# Designing a minibinder for ribosomal protein bS16

The target is small ribosomal subunit protein bS16 from an Acidobacteriota bacterium.

Target sequence: MMLAISLMRMGAKKKPFYRVVVKEKRSKRDGKYLENVGTYNPMTNPAEVDLNHERVSYWISVGAQPTETVASLIKHNPAQTEEEKAEALEARAAKAEAEKTAKAEAKRAEADARKTEAEKAEVEKAEAARIEAEKAEAEKAETENAEETKAEETAPDEAKSEETESEASV

Starting binder: SEELERLRRETMRYMMEYQEIWGLMFKEYLEEAEEYGGIDEDEVEEFKELFYEVYDQYLEEYEALLAQ

Co-folded model of the target and the binder:
Amino acid sequence: MMLAISLMRMGAKKKPFYRVVVKEKRSKRDGKYLENVGTYNPMTNPAEVDLNHERVSYWISVGAQPTETVASLIKHNPAQTEEEKAEALEARAAKAEAEKTAKAEAKRAEADARKTEAEKAEVEKAEAARIEAEKAEAEKAETENAEETKAEETAPDEAKSEETESEASV
Amino acid sequence: SEELERLRRETMRYMMEYQEIWGLMFKEYLEEAEEYGGIDEDEVEEFKELFYEVYDQYLEEYEALLAQ
């Protein structure tokens, strides 16, 4: 019986996730397997690889053949001490937190820009209203002056003189 | 700084490793497809799309680190 260690596709369309599995070499890629010895998530940054190195070593020692892909995964992800593993995890967490903080700052900056633009628009509207009010006041003053001048020009002198002189009593 | 250069090296390493793994997965897909039923063009397009989606994120990060 020839055994292989290969990737088994899981996950939805366009959302791949892989199990690293020991199976018969002639089995279908996504068929039955003997043991799950790890996982690979290529969609994270950096990609997440989790290998059970003891089980991987065991199966290789009894003749299982890793595919080129699995061999590359093992090469790039050697067994780590607890200190090395903790350090790597801390670095990933720090990167994720920095990215989250950068997104929050960008969102806040966009909100501040919208507020500033809204304030600018409100000031512009107030200035336009002031200009219209000033224009309307100037037009009102012009109209009042025209009526006052017209009333002075149209005063009837003769009628007023005749009434005053002829109706003296008594 | 030393930390910035470390981050640059790690990002480049992740980019190269990612490219290697996906190249091998694609090669193995083609070998299986030849044996068991032919190439599915939709699967080929999915491989390409997913590869570049992630690779471009690494590249953007690397370029941002260079700009610092």
């Amino acid at each position: 019986m020839m055994l292989a260690i290969s990737l088994m596709r899981m996950g939805a369309k366009k959302k791949p996730f892989y199990r690293v599995v020991v199976k018969e070499k002639r089995s279908k890629r996504d068929g039955k397997y003997l043991e799950n010895v790890g996982t690979y998530n290529p969609m994270t940054n950096p990609a997440e690889v989790d290998l059970n190195h003891e089980r991987v070593s065991y199966w290789i020692s009894v003749g299982a053949q890793p595919t080129e892909t699995v061999a590359s995964l093992i090469k790039h992800n050697p067994a780590q001490t607890e200190e090395e593993k903790a350090e790597a995890l801390e670095a990933r967490a720090a990167k994720a937190e920095a990215e989250k903080t950068a997104k929050a700052e960008a969102k806040r900056a966009e909100a501040d820009a919208r507020k500033t633009e809204a304030e600018k628009a409100e000031v512009e509207k107030a200035e336009a209203a002031r200009i219209e009010a000033e224009k309307a006041e100037a037009e009102k003053a012009e109209t009042e002056n025209a009526e006052e001048t017209k009333a002075e020009e149209t005063a009837p002198d003769e009628a007023k003189s005749e009434e005053t002189e002829s109706e003296a009593s008594v | 700084s030393e930390e910035l250069e470390r981050l640059r090296r790690e990002t480049m390493r992740y980019m190269m490793e990612y490219q290697e793994i996906w190249g091998l997965m694609f090669k193995e897909y083609l070998e299986e497809a030849e044996e068991y039923g032919g190439i599915d063009e939709d699967e080929v397009e999915e491989f390409k799309e997913l590869f570049y989606e992630v690779y471009d994120q690494y590249l953007e990060e690397y370029e941002a680190l260079l700009a610092q």

Every structure here is predicted, and every verdict on binding is computed from those structures rather than measured.

## The binder's first helix and its surroundings

What is the predicted effect of the binder mutations Y18F and E32D? Improvement. Both sit in the first helix, and both loosen a contact: F18 only grazes the target's P42, where tyrosine rested, and the shorter D32 gives up a salt bridge to the target's R29. The gain may come from their neighbours, since binder W22 now hydrogen-bonds to target Y40 and binder Y29 settles against target R29. This mutant becomes the template, the design on which further mutations are made.

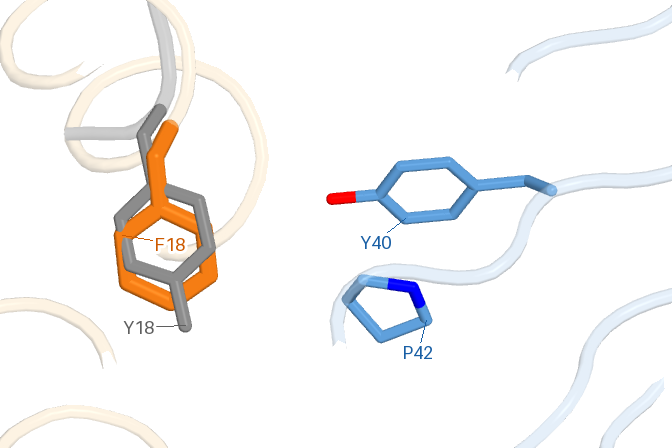
Y18F beside the target's Y40 and P42, with the old side chain gray, the new one orange and target residues blue. Each close-up shows one of several predicted models, with close polar atoms joined by dashes; the text follows the consensus of the predictions, so the two can differ.

Do M25I, Y29V and Y36R improve or worsen predicted binding? They worsen it. I25 still reaches the target's largely hydrophobic patch of L7, Y18, Y40 and T69, but loses methionine's backbone hydrogen bond to T69. The small V29 hardly reaches target R29, and R36 stays peripheral. Binder W22 also loses its bond to target Y40, so the cost may be spread over several sites.

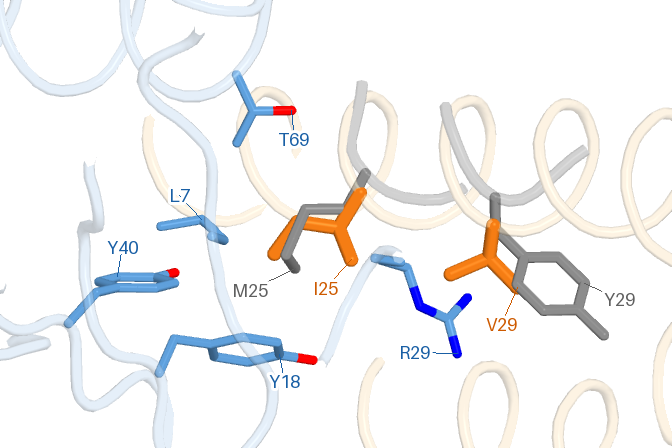
M25I and Y29V with the target's L7, Y18, R29, Y40 and T69.

Is the mutant with E28Q, Y36L and Y58L predicted to be the better binder? No, it is far worse. Binder E28 hydrogen-bonds to target T69 and to the backbone of E68 and T69. A carboxylate suits exposed backbone NH groups at the start of a helix, and neutral glutamine keeps none of these bonds. In the binder's second helix, L58 loses tyrosine's bond to the backbone of target A47, while L36 had little contact to lose.

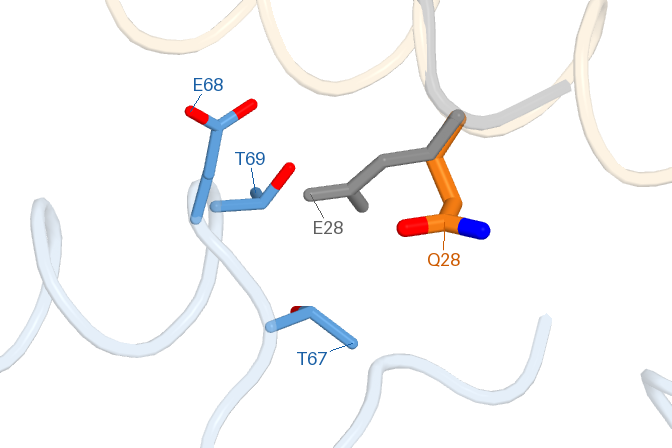
E28Q near the target's T67, E68 and T69.

## The target's lysine loop and the flanks of the site

Do E46D, E49H and L50N make the binder less effective in the model? No, more effective, and they enter the template. All lie in the second helix, facing the target's loop from K13 to P16. D46 keeps the salt bridge to target R9 and the bond to K14's backbone, and now leans on K13. H49 trades a salt bridge for packing against target K14, and N50 keeps K14 and P16 while releasing M43. Binder W22 also reaches target P16, suggesting that the more compact set lets this loop fit better.

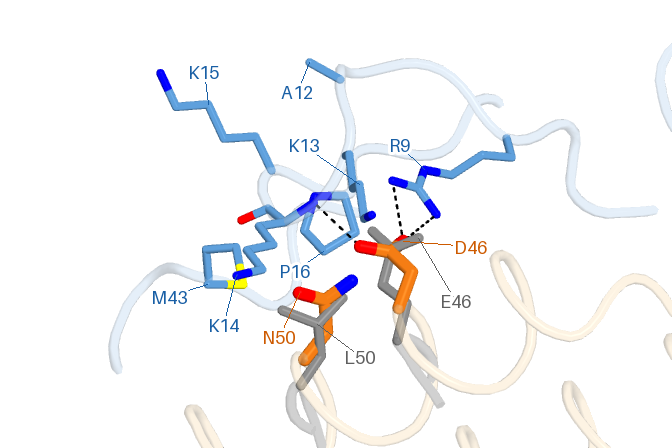
E46D and L50N with the target's R9, K13, K14, P16 and M43.

What do Y14M, E17L, M25Y and D46E do to predicted binding? They weaken it greatly, leaving no reliable bound arrangement to inspect. In the template, binder Y14 rests on target P46, E17 bonds to target H76, and D46 pairs with target R9. A rigid tyrosine may be too bulky for the patch that flexible M25 fills, but that cause cannot be separated from the others.

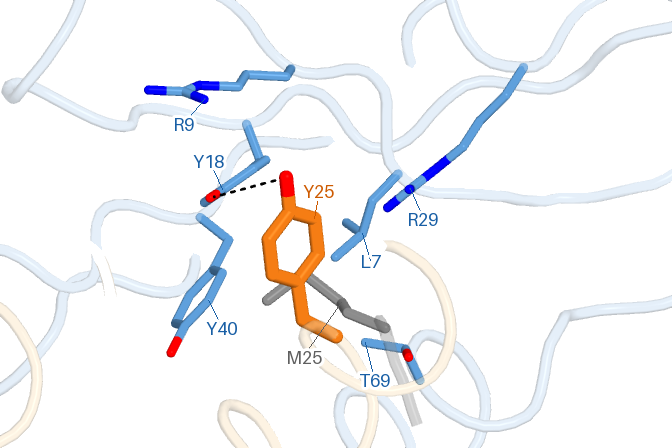
M25Y with the target's L7, R9, Y18, R29, Y40 and T69.

Are Q19E and Y36F expected to help or hurt? Neither; they look neutral, and the template stays. Binder position 19 makes no lasting target contact in either form. F36 exchanges a hydrogen bond to the backbone of target R26 for packing against S27 and K28, apparently a fair trade at this edge.

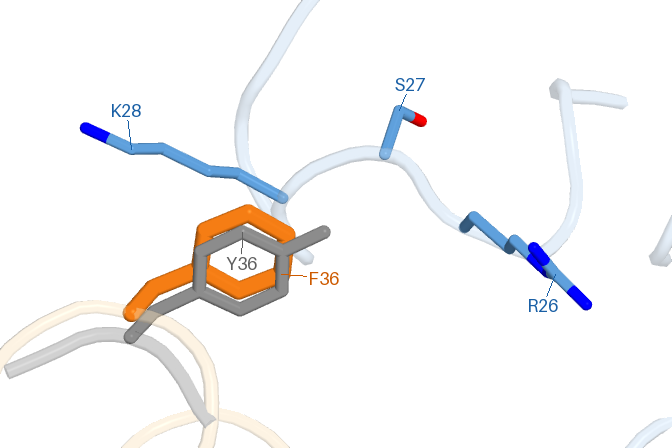
Y36F beside the target's R26, S27 and K28.

Do E17K, K27Q and D32R give a better predicted binder? No, a much worse one, which sits differently on the target. K17 loses the hydrogen bond to target H76, and Q27 loses the salt bridge to target E68. R32 puts a positive charge where an acid lay near target R29, and makes no stable contact. Together they probably spoil the charge matching along the first helix.

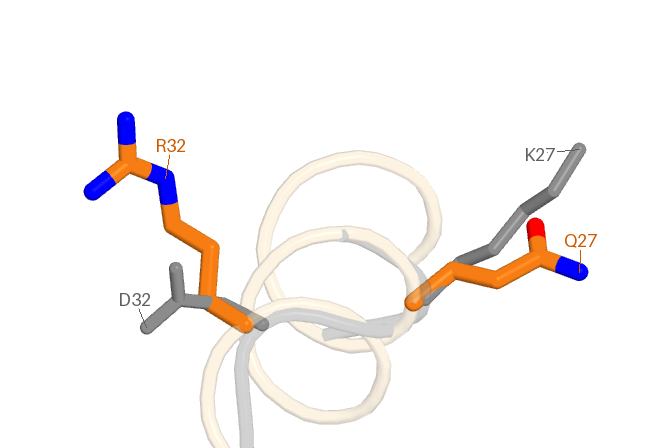
K27Q and D32R, with the old binder laid onto the new pose and no target residue close enough to draw.

Do E17I, W22Y, D46E and H49E reduce predicted binding? Yes, sharply. I17 touches target H76 but cannot hydrogen-bond to it. Y22 fails to reproduce the larger tryptophan's packing against target P16 and P42 or its bond to Y40. E46 retains only the bridge to target R9, and E49 merely brushes the lysine loop.

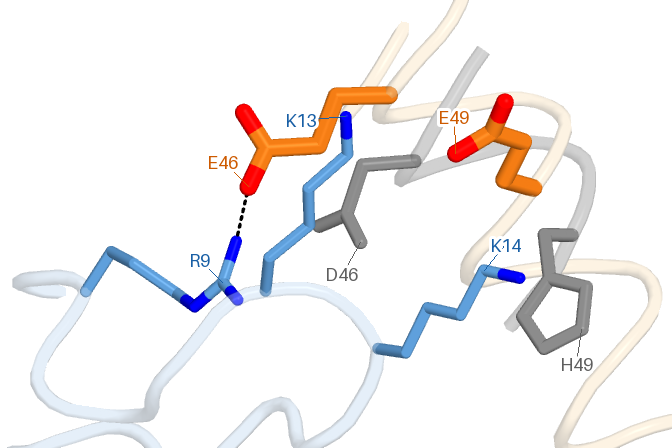
D46E and H49E with the target's R9, K13 and K14.

What, then, is the predicted effect of D46E and H49E alone? A decline, though a smaller one. E46 keeps aspartate's contacts and E49 regains a salt bridge to target K14, yet binder W22 leaves target P16 and binder Y58 loses its bond to target A47. An added salt bridge need not pay for a poorer fit elsewhere. The comparison also suggests that E17I, W22Y or both deepen the previous mutant's loss.

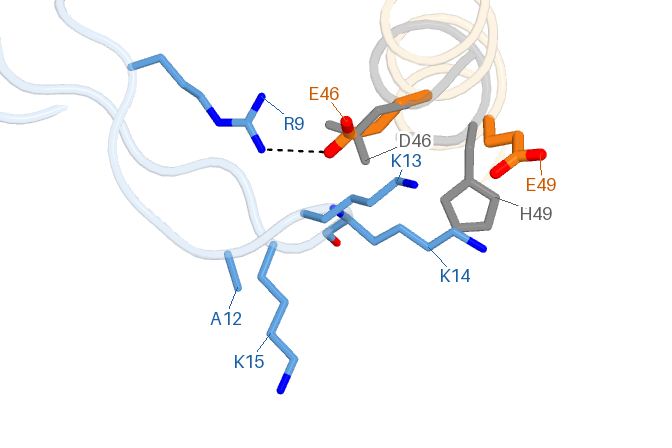
D46E and H49E with the target's R9 and residues A12 to K15.

## The aromatic centre and the charged rim

Do E20Q and W22L strengthen or weaken the modelled binding? They weaken it severely. Q20 gives up glutamate's hydrogen bonds to target S72 and H76. L22 loses hold of target P16, P42 and Y40. Leucine is hydrophobic, but offers neither a broad ring for the prolines nor an NH for hydrogen bonding.

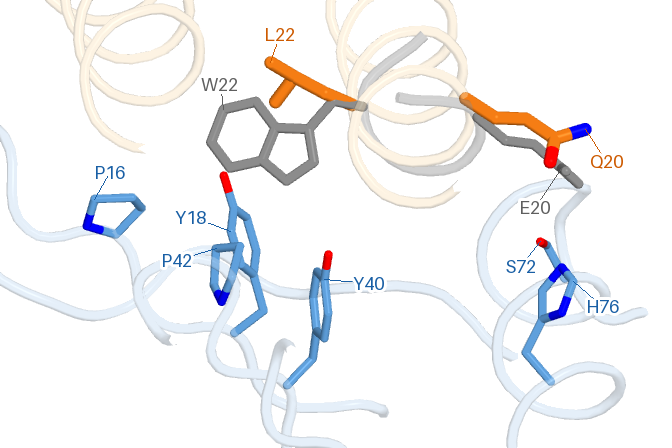
W22L and E20Q with the target's P16, Y18, Y40, P42, S72 and H76.

Is the D46L and Y58F mutant predicted to outdo the template? No, it falls far behind. L46 lies against target K13 and K14, but cannot pair with R9 or bond to the loop's backbone. F58 lacks the hydroxyl and loses the bond to target A47. Binder E43 picks up a bridge to target R9, evidently without making up the loss.

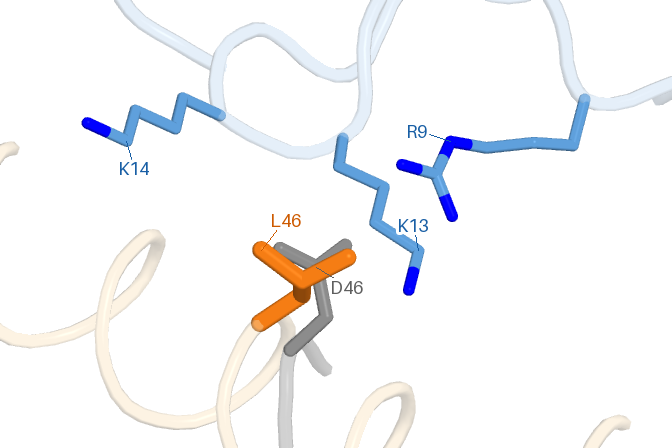
D46L with the target's R9, K13 and K14.

Do F18H, Y36R, E43W and E53Q leave a less effective binder in the prediction? No, a more effective one, which becomes the template. The contacts do not explain why. H18 and Q53 only skim the target, R36 loses a backbone bond to target R26 and approaches the like charge of R29, and W43 abandons a salt bridge to that same arginine. None of the mutations can be credited individually.

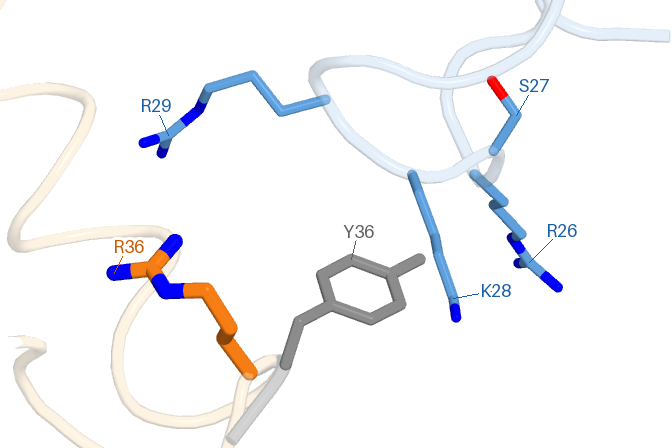
Y36R near the target's R26, S27, K28 and R29.

How does predicted binding respond to E28V and N50P? With a steep decline, and no trustworthy placement of the binder. Valine cannot make E28's side-chain bonds around target E68 and T69. Proline may kink the second helix just where N50 meets target K14 and P16. Either could be enough.

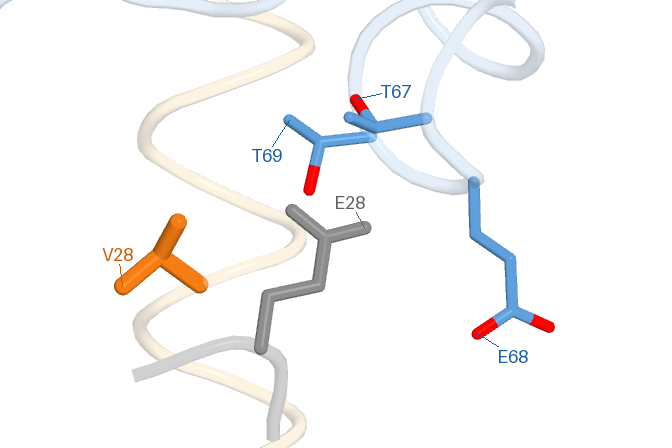
E28V, laid onto the template's pose, with the target's T67, E68 and T69.

Do H18S, D46E, H49E and Y55F raise or lower predicted binding? They lower it. Binder positions 18 and 55 have little or no target contact before or after. E49 again bridges to target K14, but E46 loses the bond to that residue's backbone, and binder N50 moves from K14 toward K13. This echoes the earlier decline with both glutamates.

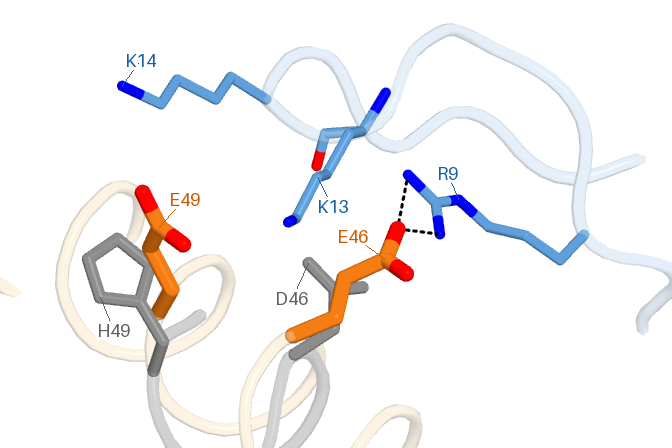
D46E and H49E with the target's R9, K13 and K14.

## The target's R9 and the ends of the interface

Is the mutant with E17I, R36Y and D46E predicted to bind better? No, comparably, so the template is kept. I17 still touches target H76 without a hydrogen bond, while binder R13 gains a bond to H76's backbone. Y36 makes no lasting contact, and E46 preserves aspartate's interactions. Glutamate therefore seems tolerable at 46 here, with H49 still in place.

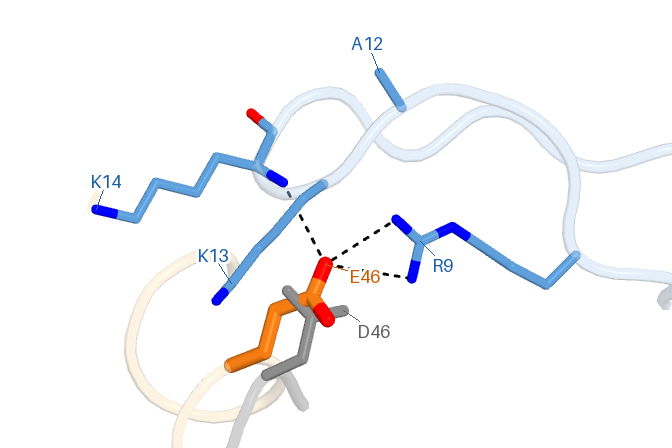
D46E with the target's R9, A12, K13 and K14.

Do Y14F, D46N and V54A make the binder less effective in the model? Yes, far less. F14 still covers target P46, and A54 rests against target M43. N46 is nearly the shape of aspartate but uncharged, so the bridge to target R9 disappears and its backbone bond moves from K14 to K13. The missing charge is a likely cause, although binder Y58 also loses its bond to target A47.

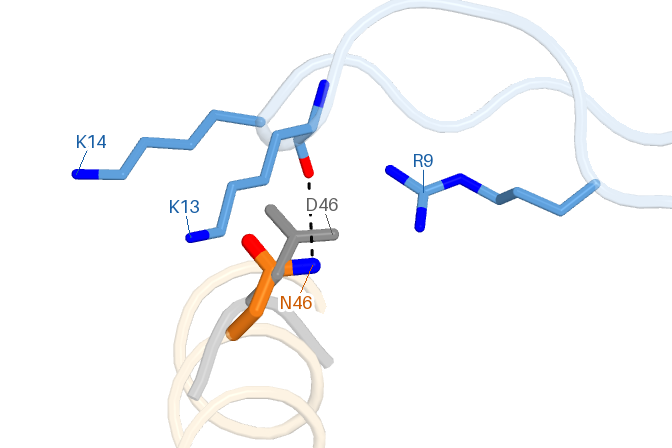
D46N with the target's R9, K13 and K14.

What is the predicted consequence of Y29W and E61V? A large decline, with the binder shifting on the target. W29, like tyrosine, only brushes target R29, while nonpolar V61 loses the hydrogen bond to target N45. In the new position, binder W22 leaves target P16 and binder D46 loses its hold on K13 and K14. Changes at the edges may thus disturb the centre.

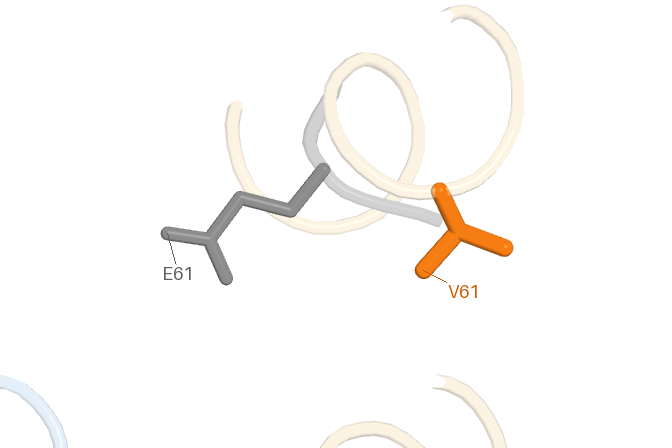
E61V, with the old binder laid onto the new pose and no target residue close enough to draw.

Are E17Q, Y29R, D46E and Y58E expected to improve or worsen binding? They worsen it greatly, and no dependable complex emerges. D46E and the loss of E17's charge have been tolerated before, so suspicion falls more on the other mutations. Binder R29 could repel the target's R29, and E58 removes the tyrosine that reaches target A47.

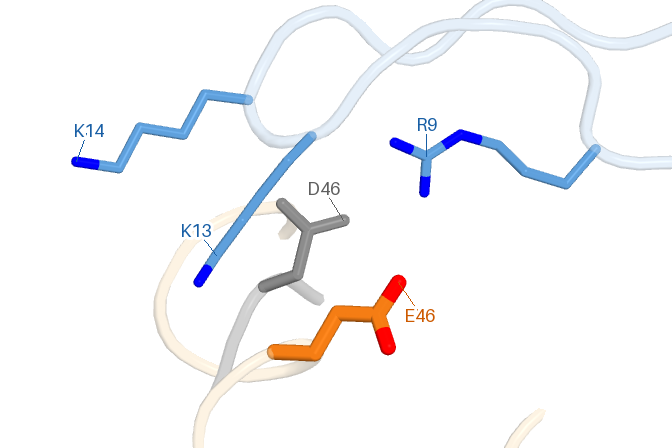
D46E, laid onto the template's pose, with the target's R9, K13 and K14.

## What this target wants from a binder

The best design is the template carrying Y18H, E32D, Y36R, E43W, E46D, E49H, L50N and E53Q. It is predicted to bind far better than the starting binder, with a confidently modelled interface.

Final binder: SEELERLRRETMRYMMEHQEIWGLMFKEYLEDAEERGGIDEDWVEDFKHNFYQVYDQYLEEYEALLAQ

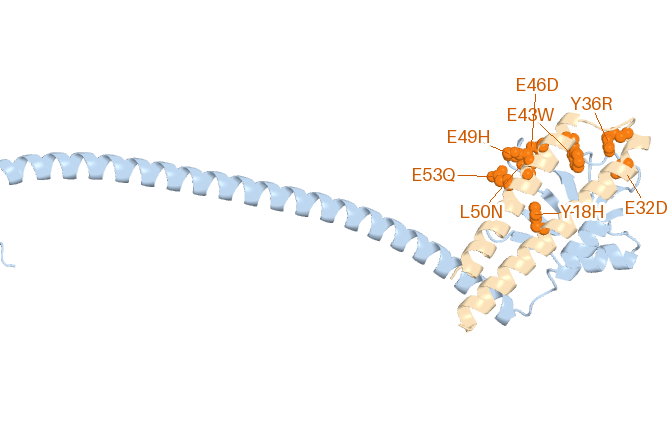
The whole final complex, with the target pale blue, the binder pale orange and side chains that differ from the start as orange spheres.

Because mutations come in groups, each position's role is an inference. On the binder's first helix, the predictions favor a hydrophobic centre: I21, L24 and flexible M25 against the target's surface around L7, Y18, Y40, T69 and L73, with W22 spanning target P16 and P42 and bonding to Y40. Around it, they favor binder E28 at the backbone of target E68 and T69, K27 opposite target E68, E20 beside target S72 and H76, and an acid at 32, which bridges to target R29 in the final model.

On the second helix, they favor an acid at 46 for target R9, best as aspartate alongside H49 and N50 at the lysine loop. Binder Y58 and E61 supply polar groups for target A47 and N45. Positions 18, 19 and 36 look more permissive.

The predictions argue against shrinking W22, replacing M25 or Y58, removing the charge at 28 or 46, restoring glutamate at both 46 and 49, and putting proline in the second helix.